How does a binder grip a surface that is both greasy and charged? On this target, an aspartyl protease family protein from Leptolyngbyaceae, a helix and its neighboring strands and loops set hydrophobic side chains among arginine, lysine and aspartate. A binder must cover the former while leaving the latter access to water or a polar partner.

The target sequence is: MGKVIVSMTLTNWADQVLADRGFIPAVDIRTCTVDNALVDTGTTRLCLPVDVIEKLGLKKIGTIDAQTATGPQVVDVYAGLQINVEGREGRYDCVVLPAGQTPLLGLIPLEDLGLDPDLQNQRLRHLPTTGKETYMTIL

The starting binder, a nanobody, is: QVQLQESGGGLVQAGGSLRLSCAASGSIFIIEYMGWYRQAPGKQREFVAISFDDFIGYAGSVKGRFTISRDNAKNTVYLQMNSLEPEDTAVYYCNVLDGYDDYWGQGTQVTVSA

Modelled complex:
Amino acid sequence: MGKVIVSMTLTNWADQVLADRGFIPAVDIRTCTVDNALVDTGTTRLCLPVDVIEKLGLKKIGTIDAQTATGPQVVDVYAGLQINVEGREGRYDCVVLPAGQTPLLGLIPLEDLGLDPDLQNQRLRHLPTTGKETYMTIL
Amino acid sequence: QVQLQESGGGLVQAGGSLRLSCAASGSIFIIEYMGWYRQAPGKQREFVAISFDDFIGYAGSVKGRFTISRDNAKNTVYLQMNSLEPEDTAVYYCNVLDGYDDYWGQGTQVTVSA
């Protein structure tokens, strides 16, 4: 059974809005690309190493208790993140991992983006979007 | 749909103060960006102040005299206007971003007499 490794573009969403409205220059948008994210349906949330979270300037919104092999640990949860995976975009909270650890693309963003791991072919299948949001349906 | 209700406008003498309020109600998802704009007769609407996350911005003409604040529990944004000048006379509009959707209030008149 093979791994699915994907690239993700990560953007501070508040920076993007401020830039779009002319309050900051586009070069000041905090963004980065990670090209080693592991698709992991055994993980519920998006998980990012702390060095990536700090680079993006995301805001802590809470903590959760996690039981690890070395005992209980408190892990931080951050908000304000927009991700792009294979042309599909969404906003998700993320759980902090130790610096240098592999980013994990978990079940919530996978389902919301309509991306399904194909372990045999080591890629994501693009499912039809569940959203019927058309920006002009009311007009 | 989000509805915005401004209040607190009126007539004031130069040097005076007013406090504007804008309360959002209705089907609110998540309001993160809240701001104030104004439009004087015969002029284009101009930026006054915004609050988005930790970012607070002011137009240069009001910096030091106006203060934006918000009460997130009430989905309400305020504009404290001190040291008012006749040039501040305008209709003041509240603007919010709820998720990806922009909403504007109907405006409240502020008139500053000499």

All structures and outcomes here are a prediction model's judgment, with nothing measured at the bench. Numbering runs sequentially along each chain rather than by an antibody scheme. Edits are made to the binder, and each variant is compared with the incumbent, the best design so far.

What do I30V+F52Y do to the starting design?

Result: A large predicted gain makes this variant the incumbent. In the binder's CDR2 loop, Phe52 offers only a ring to the target helix. Tyr52 still touches target Ala14 and Leu18, and its hydroxyl allows hydrogen bonds to target Asp15 and Arg30. In CDR1, Val30 meets target Lys59 and Ile61, where Ile30 has no stable partner. The pose also moves, so neither edit can claim the gain alone.

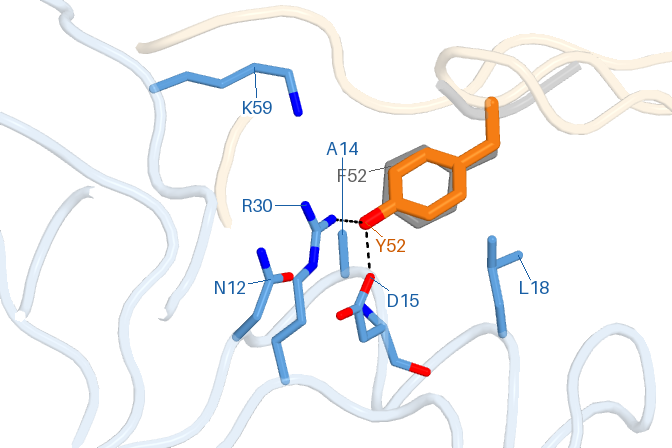
F52Y near target Ala14, Asp15, Leu18 and Arg30, with the old binder laid onto the new pose, the old side chain gray, the new one orange and target residues blue. Dashes in these pictures mark polar contacts in a single prediction; the discussion ignores those that don't recur across predictions.

How does I28S+G99Q compare?

Result: Predicted binding is reduced. CDR1 position 28 has no lasting contact either way. In CDR3, Gly99 only grazes target Trp13, whereas Gln99 reaches target Lys59, Ala79 and Gly80. Binder Phe29 and Val30 lose target Ile61, however, suggesting that the new contacts come at CDR1's expense.

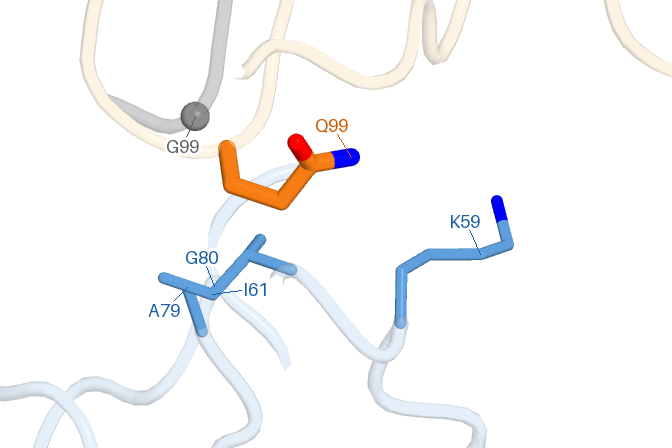
G99Q beside target Lys59, Ile61, Ala79 and Gly80.

What happens with F29L+Y33V in CDR1?

Result: The pair is predicted to diminish binding sharply. Phe29 lies against target Ile61, Ala79 and Thr137, but Leu29 finds no stable contact in the altered pose. Tyr33 covers target Val17 and Leu18 and hydrogen-bonds to target Arg21, while the short, nonpolar Val33 retains only Leu18. Either edit could be responsible.

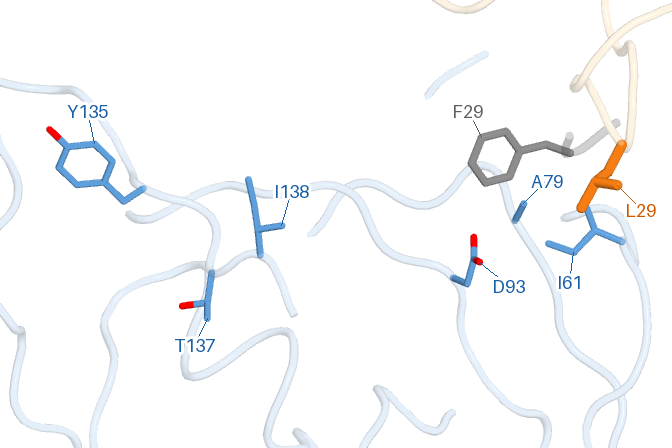
F29L near target Ile61, Ala79 and Thr137.

What about L97I, a swap of isomers in CDR3?

Result: It brings a large predicted loss. Leu97 rests on target Ala14, whereas the model cannot place the Ile97 variant with confidence. Isoleucine branches closer to the backbone and may fit poorly against the helix, though no reliable structure confirms this.

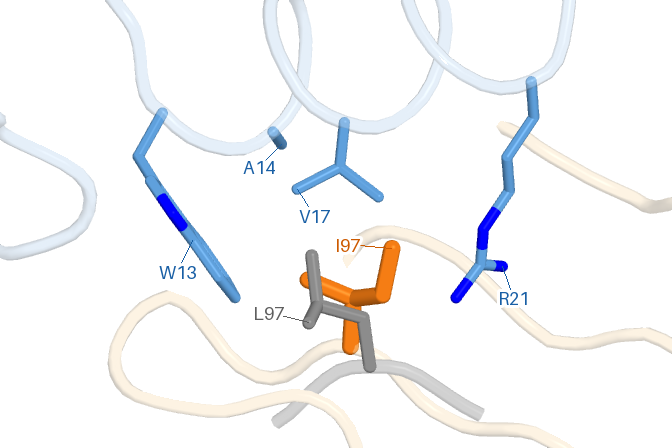
L97I near target Trp13, Ala14, Val17 and Arg21.

How does Y52L+D102I fare?

Result: Predicted binding is greatly reduced, and the pose is uncertain. Leucine cannot supply Tyr52's hydrogen bonds to target Asp15 and Arg30, and isoleucine cannot form the salt bridge from CDR3's Asp102 to target Arg21. Leaving these charges without partners is a plausible cause.

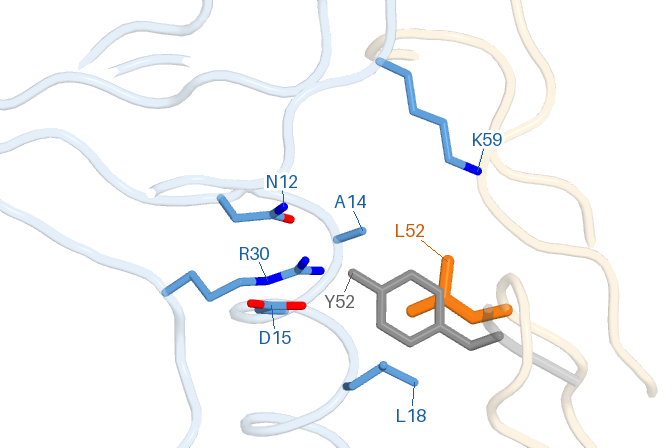
Y52L near target Asp15, Leu18 and Arg30.

What does G99V do by itself?

Result: Predicted binding is essentially unchanged, and the incumbent stays. Val99 adds packing against target Lys59 and Ala79, but binder Phe29 loses target Ile61 and binder Tyr33 loses target Val17. As with glutamine, a side chain here seems to trade one set of contacts for another.

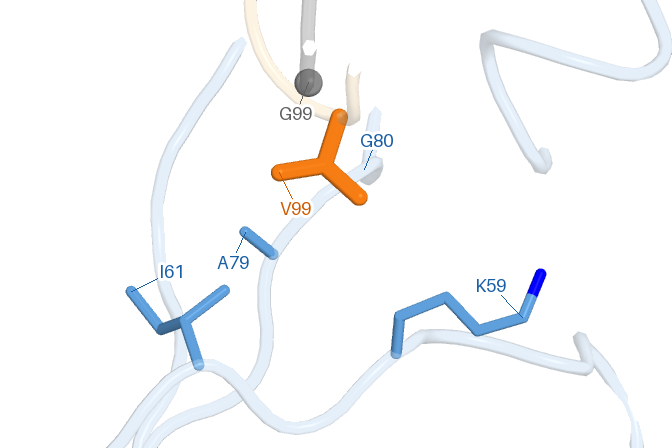
G99V beside target Lys59, Ile61, Ala79 and Gly80.

What comes of F29L+Y100W?

Result: This variant is predicted to boost binding and becomes the incumbent. In CDR3, Tyr100 sits among target Trp13, Ala79, Gly80 and Arg91. Trp100 keeps those neighbors, packs against target Tyr92 and Asp93, and replaces several of tyrosine's hydrogen bonds with one to the backbone of target Leu81. Leu29 holds only target Ile61. The broader indole may fill this patch better, although the edits are not tested separately.

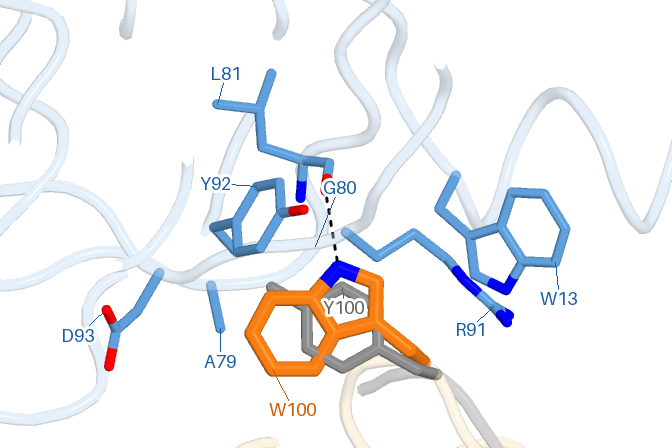
Y100W among target Trp13, Gly80, Leu81, Arg91, Tyr92 and Asp93.

Where does L29F+Y33R lead?

Result: The predicted loss is large, with no trustworthy pose. Leu29, which touches target Ile61, reverts to a residue that an earlier incumbent accommodates, so suspicion falls on Arg33. It would put a positive charge where Tyr33 hydrogen-bonds to target Arg21, inviting repulsion.

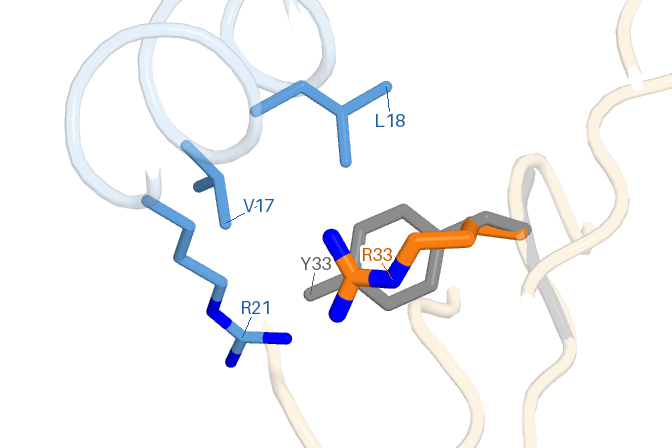
Y33R near target Val17, Leu18 and Arg21, with the variant laid onto the earlier design's pose.

Does D102E make a difference?

Result: Predicted binding is improved, and Glu102 joins the incumbent. Both acids form a salt bridge with target Arg21. Elsewhere, binder Tyr52 gains a hydrogen bond to the backbone of target Asp15, while binder Asn95 loses one to Arg21. The extra methylene may let the charges pair with less strain, but the contacts alone do not settle this.

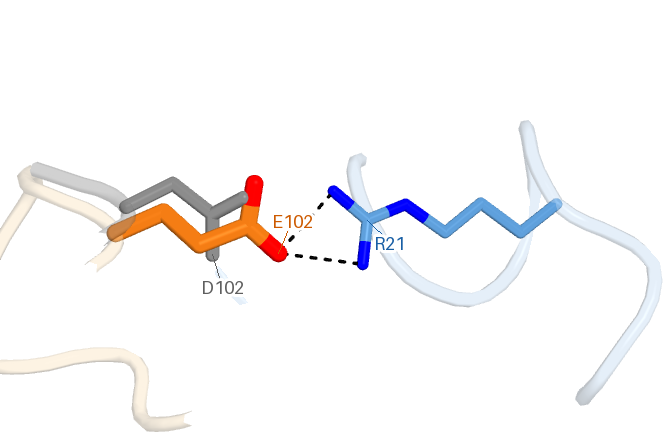
D102E beside target Arg21.

What is the effect of L29H+F55W?

Result: There is a predicted loss. His29 keeps leucine's contact with target Ile61 and adds a hydrogen bond to target Asp93. In CDR2, Trp55 meets target Phe23 just as Phe55 does. Yet binder Tyr52 loses its bond to the backbone of target Asp15, and binder Asp53 its salt bridge with target Arg30, which may outweigh the addition.

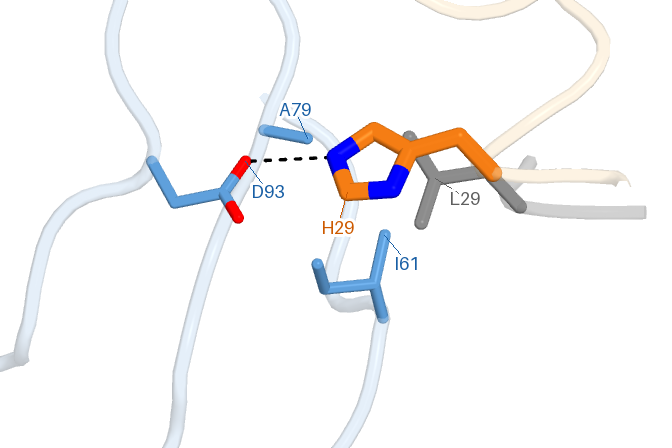
L29H near target Ile61, Ala79 and Asp93.

How does the design respond to E32F+F55N?

Result: Predicted binding holds about level, so neither edit is kept. In CDR1, Phe32 gives up Glu32's salt bridge with target Lys59 but extends its packing to target Ala79 and Gly80. Asn55 lets go of target Phe23. Binder Tyr37 also takes over from Tyr33 in hydrogen-bonding to target Arg21. These changes may roughly cancel.

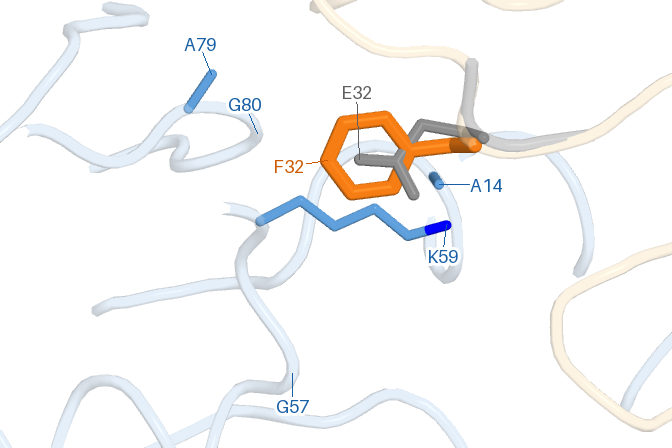
E32F near target Ala14, Lys59, Ala79 and Gly80.

What does W100I do alone?

Result: It is predicted to diminish binding greatly. Ile100 still touches target Trp13, Gly80 and Arg91, but loses target Ala79, Tyr92 and Asp93 and cannot hydrogen-bond to the backbone of target Leu81. Hydrophobicity alone seems insufficient here without the indole's breadth and NH donor.

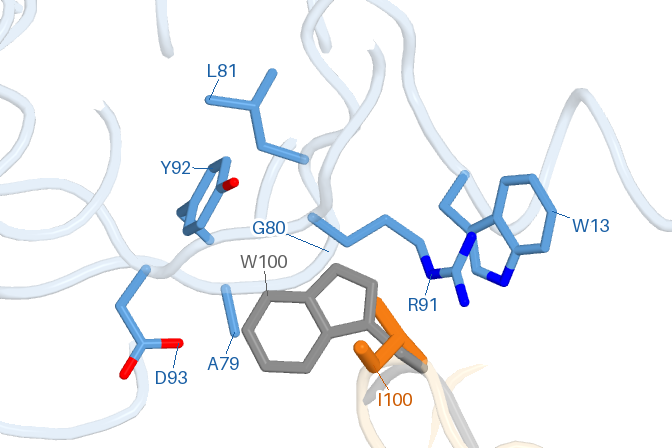
W100I among target Trp13, Ala79, Leu81, Arg91, Tyr92 and Asp93.

And the aromatic exchanges Y52W+W100F?

Result: Predicted binding is much reduced. Trp52 lies against target Leu18 and Phe23, without tyrosine's hydrogen bonds to target Asp15 and Arg30. Phe100 preserves most of tryptophan's packing but loses that on target Trp13, along with the bond to target Leu81. Each ring's polar group may matter as much as its bulk.

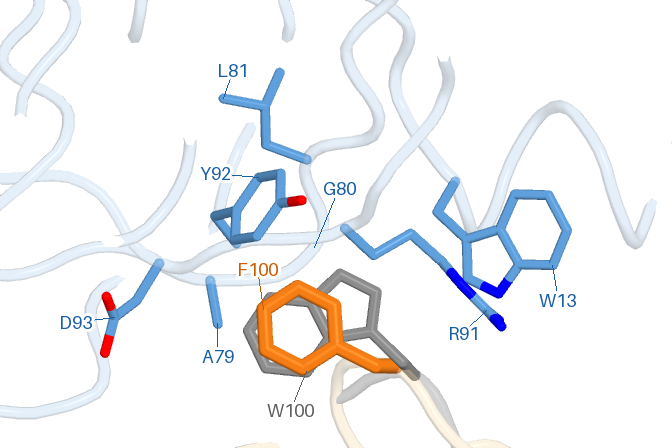
W100F among target Trp13, Gly80, Leu81, Arg91 and Tyr92.

What follows from Y52F+W100Y?

Result: Restoring these starting residues gives a large predicted loss. Phe52 still touches target Ala14 and Leu18 but has no hydroxyl for target Asp15 and Arg30, and binder Asp53 loses its salt bridge to Arg30. Tyr100 hydrogen-bonds to target Gly80, Tyr92 and Asp93 instead of Leu81. The outcome fits the earlier gains without dividing the credit between positions.

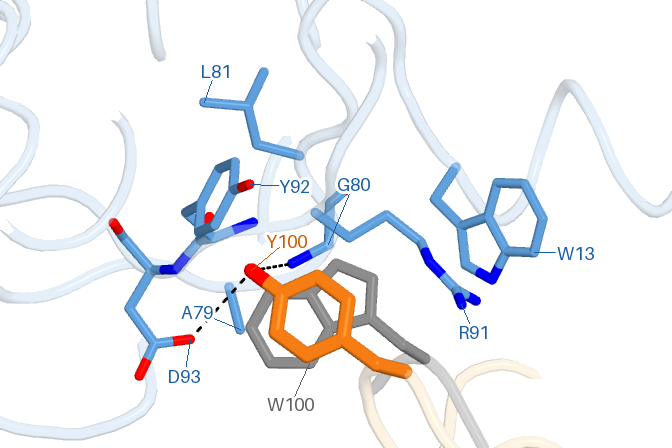
W100Y among target Gly80, Leu81, Tyr92 and Asp93.

How does N95Y+W100M play out in CDR3?

Result: The pair is predicted to diminish binding severely, and the model settles on no reliable pose. Asn95 only brushes target Arg21, and tyrosine adds considerable bulk there. Flexible methionine lacks the flat face that Trp100 presents to target Trp13 and Arg91. Either change might unsettle the loop.

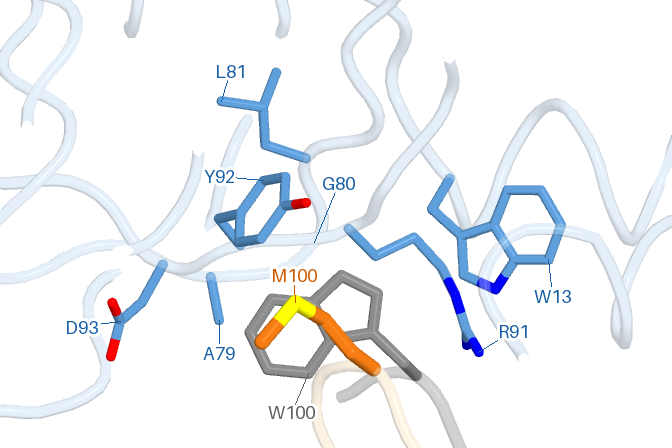
W100M near target Trp13, Leu81, Arg91 and Tyr92.

What happens with Y33G+F55W?

Result: A large predicted loss follows. Gly33 makes none of tyrosine's contacts with target Val17, Leu18 and Arg21, while Trp55 maintains the contact with target Phe23. Binder Leu97 picks up Val17 and binder Tyr37 bonds to Arg21, apparently without compensating. The missing ring is a likely cause, though Trp55 appears in another losing variant too.

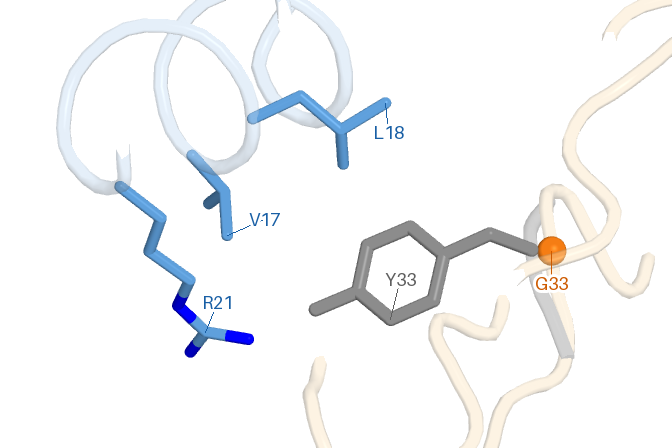
Y33G near target Val17, Leu18 and Arg21.

What does V30T+Y33H do?

Result: Predicted binding is reduced by a wide margin. Thr30, shaped like valine but more polar, keeps target Lys59 and Ile61. His33 holds target Leu18 but loses Val17 and the hydrogen bond to Arg21, and CDR2's polar links to target Asp15 and Arg30 thin out. Histidine may be too short, although threonine could share the blame.

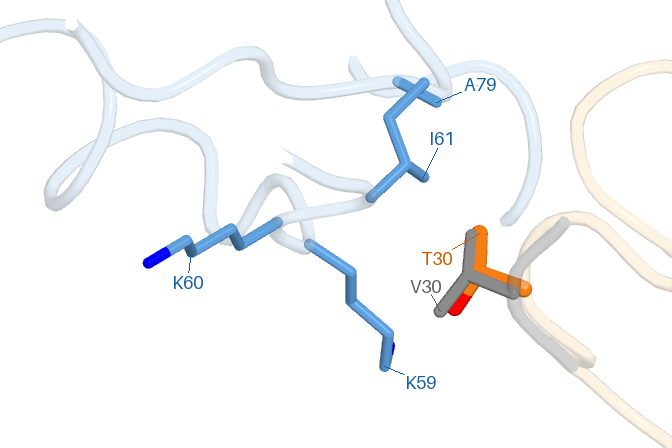
V30T near target Lys59, Lys60, Ile61 and Ala79.

The best design overall carries F29L+I30V+F52Y+Y100W+D102E, with a confidently modelled interface and a large predicted gain over the start. Its sequence is: QVQLQESGGGLVQAGGSLRLSCAASGSILVIEYMGWYRQAPGKQREFVAISYDDFIGYAGSVKGRFTISRDNAKNTVYLQMNSLEPEDTAVYYCNVLDGWDEYWGQGTQVTVSA

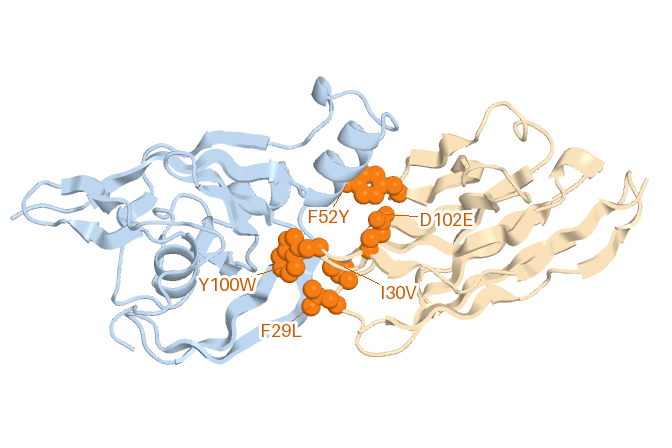
The final complex, with the target pale blue, the binder pale orange and side chains that differ from the start as orange spheres.

For this target, the predictions favor aromatic side chains that both pack and hydrogen-bond. Binder Trp100 covers the patch around target Trp13 and Arg91 and bonds to the Leu81 backbone. Binder Tyr52 and Tyr33 lie on the helix, the former reaching target Asp15 and Arg30 and the latter target Arg21. Every variant replacing Tyr33 loses heavily, though always alongside another edit.

Around these rings, the predictions favor glutamate over aspartate at binder position 102, facing target Arg21, and leucine over isoleucine at 97. Binder Asp53 pairs with target Arg30 and Lys59, while nonpolar binder Leu29 and Val30 cover target Ile61. Positions 32 and 55 appear more negotiable, and a side chain at 99 brings no predicted benefit. The changes to avoid are shrinking the key rings, stripping their polar groups and placing a positive charge opposite target Arg21.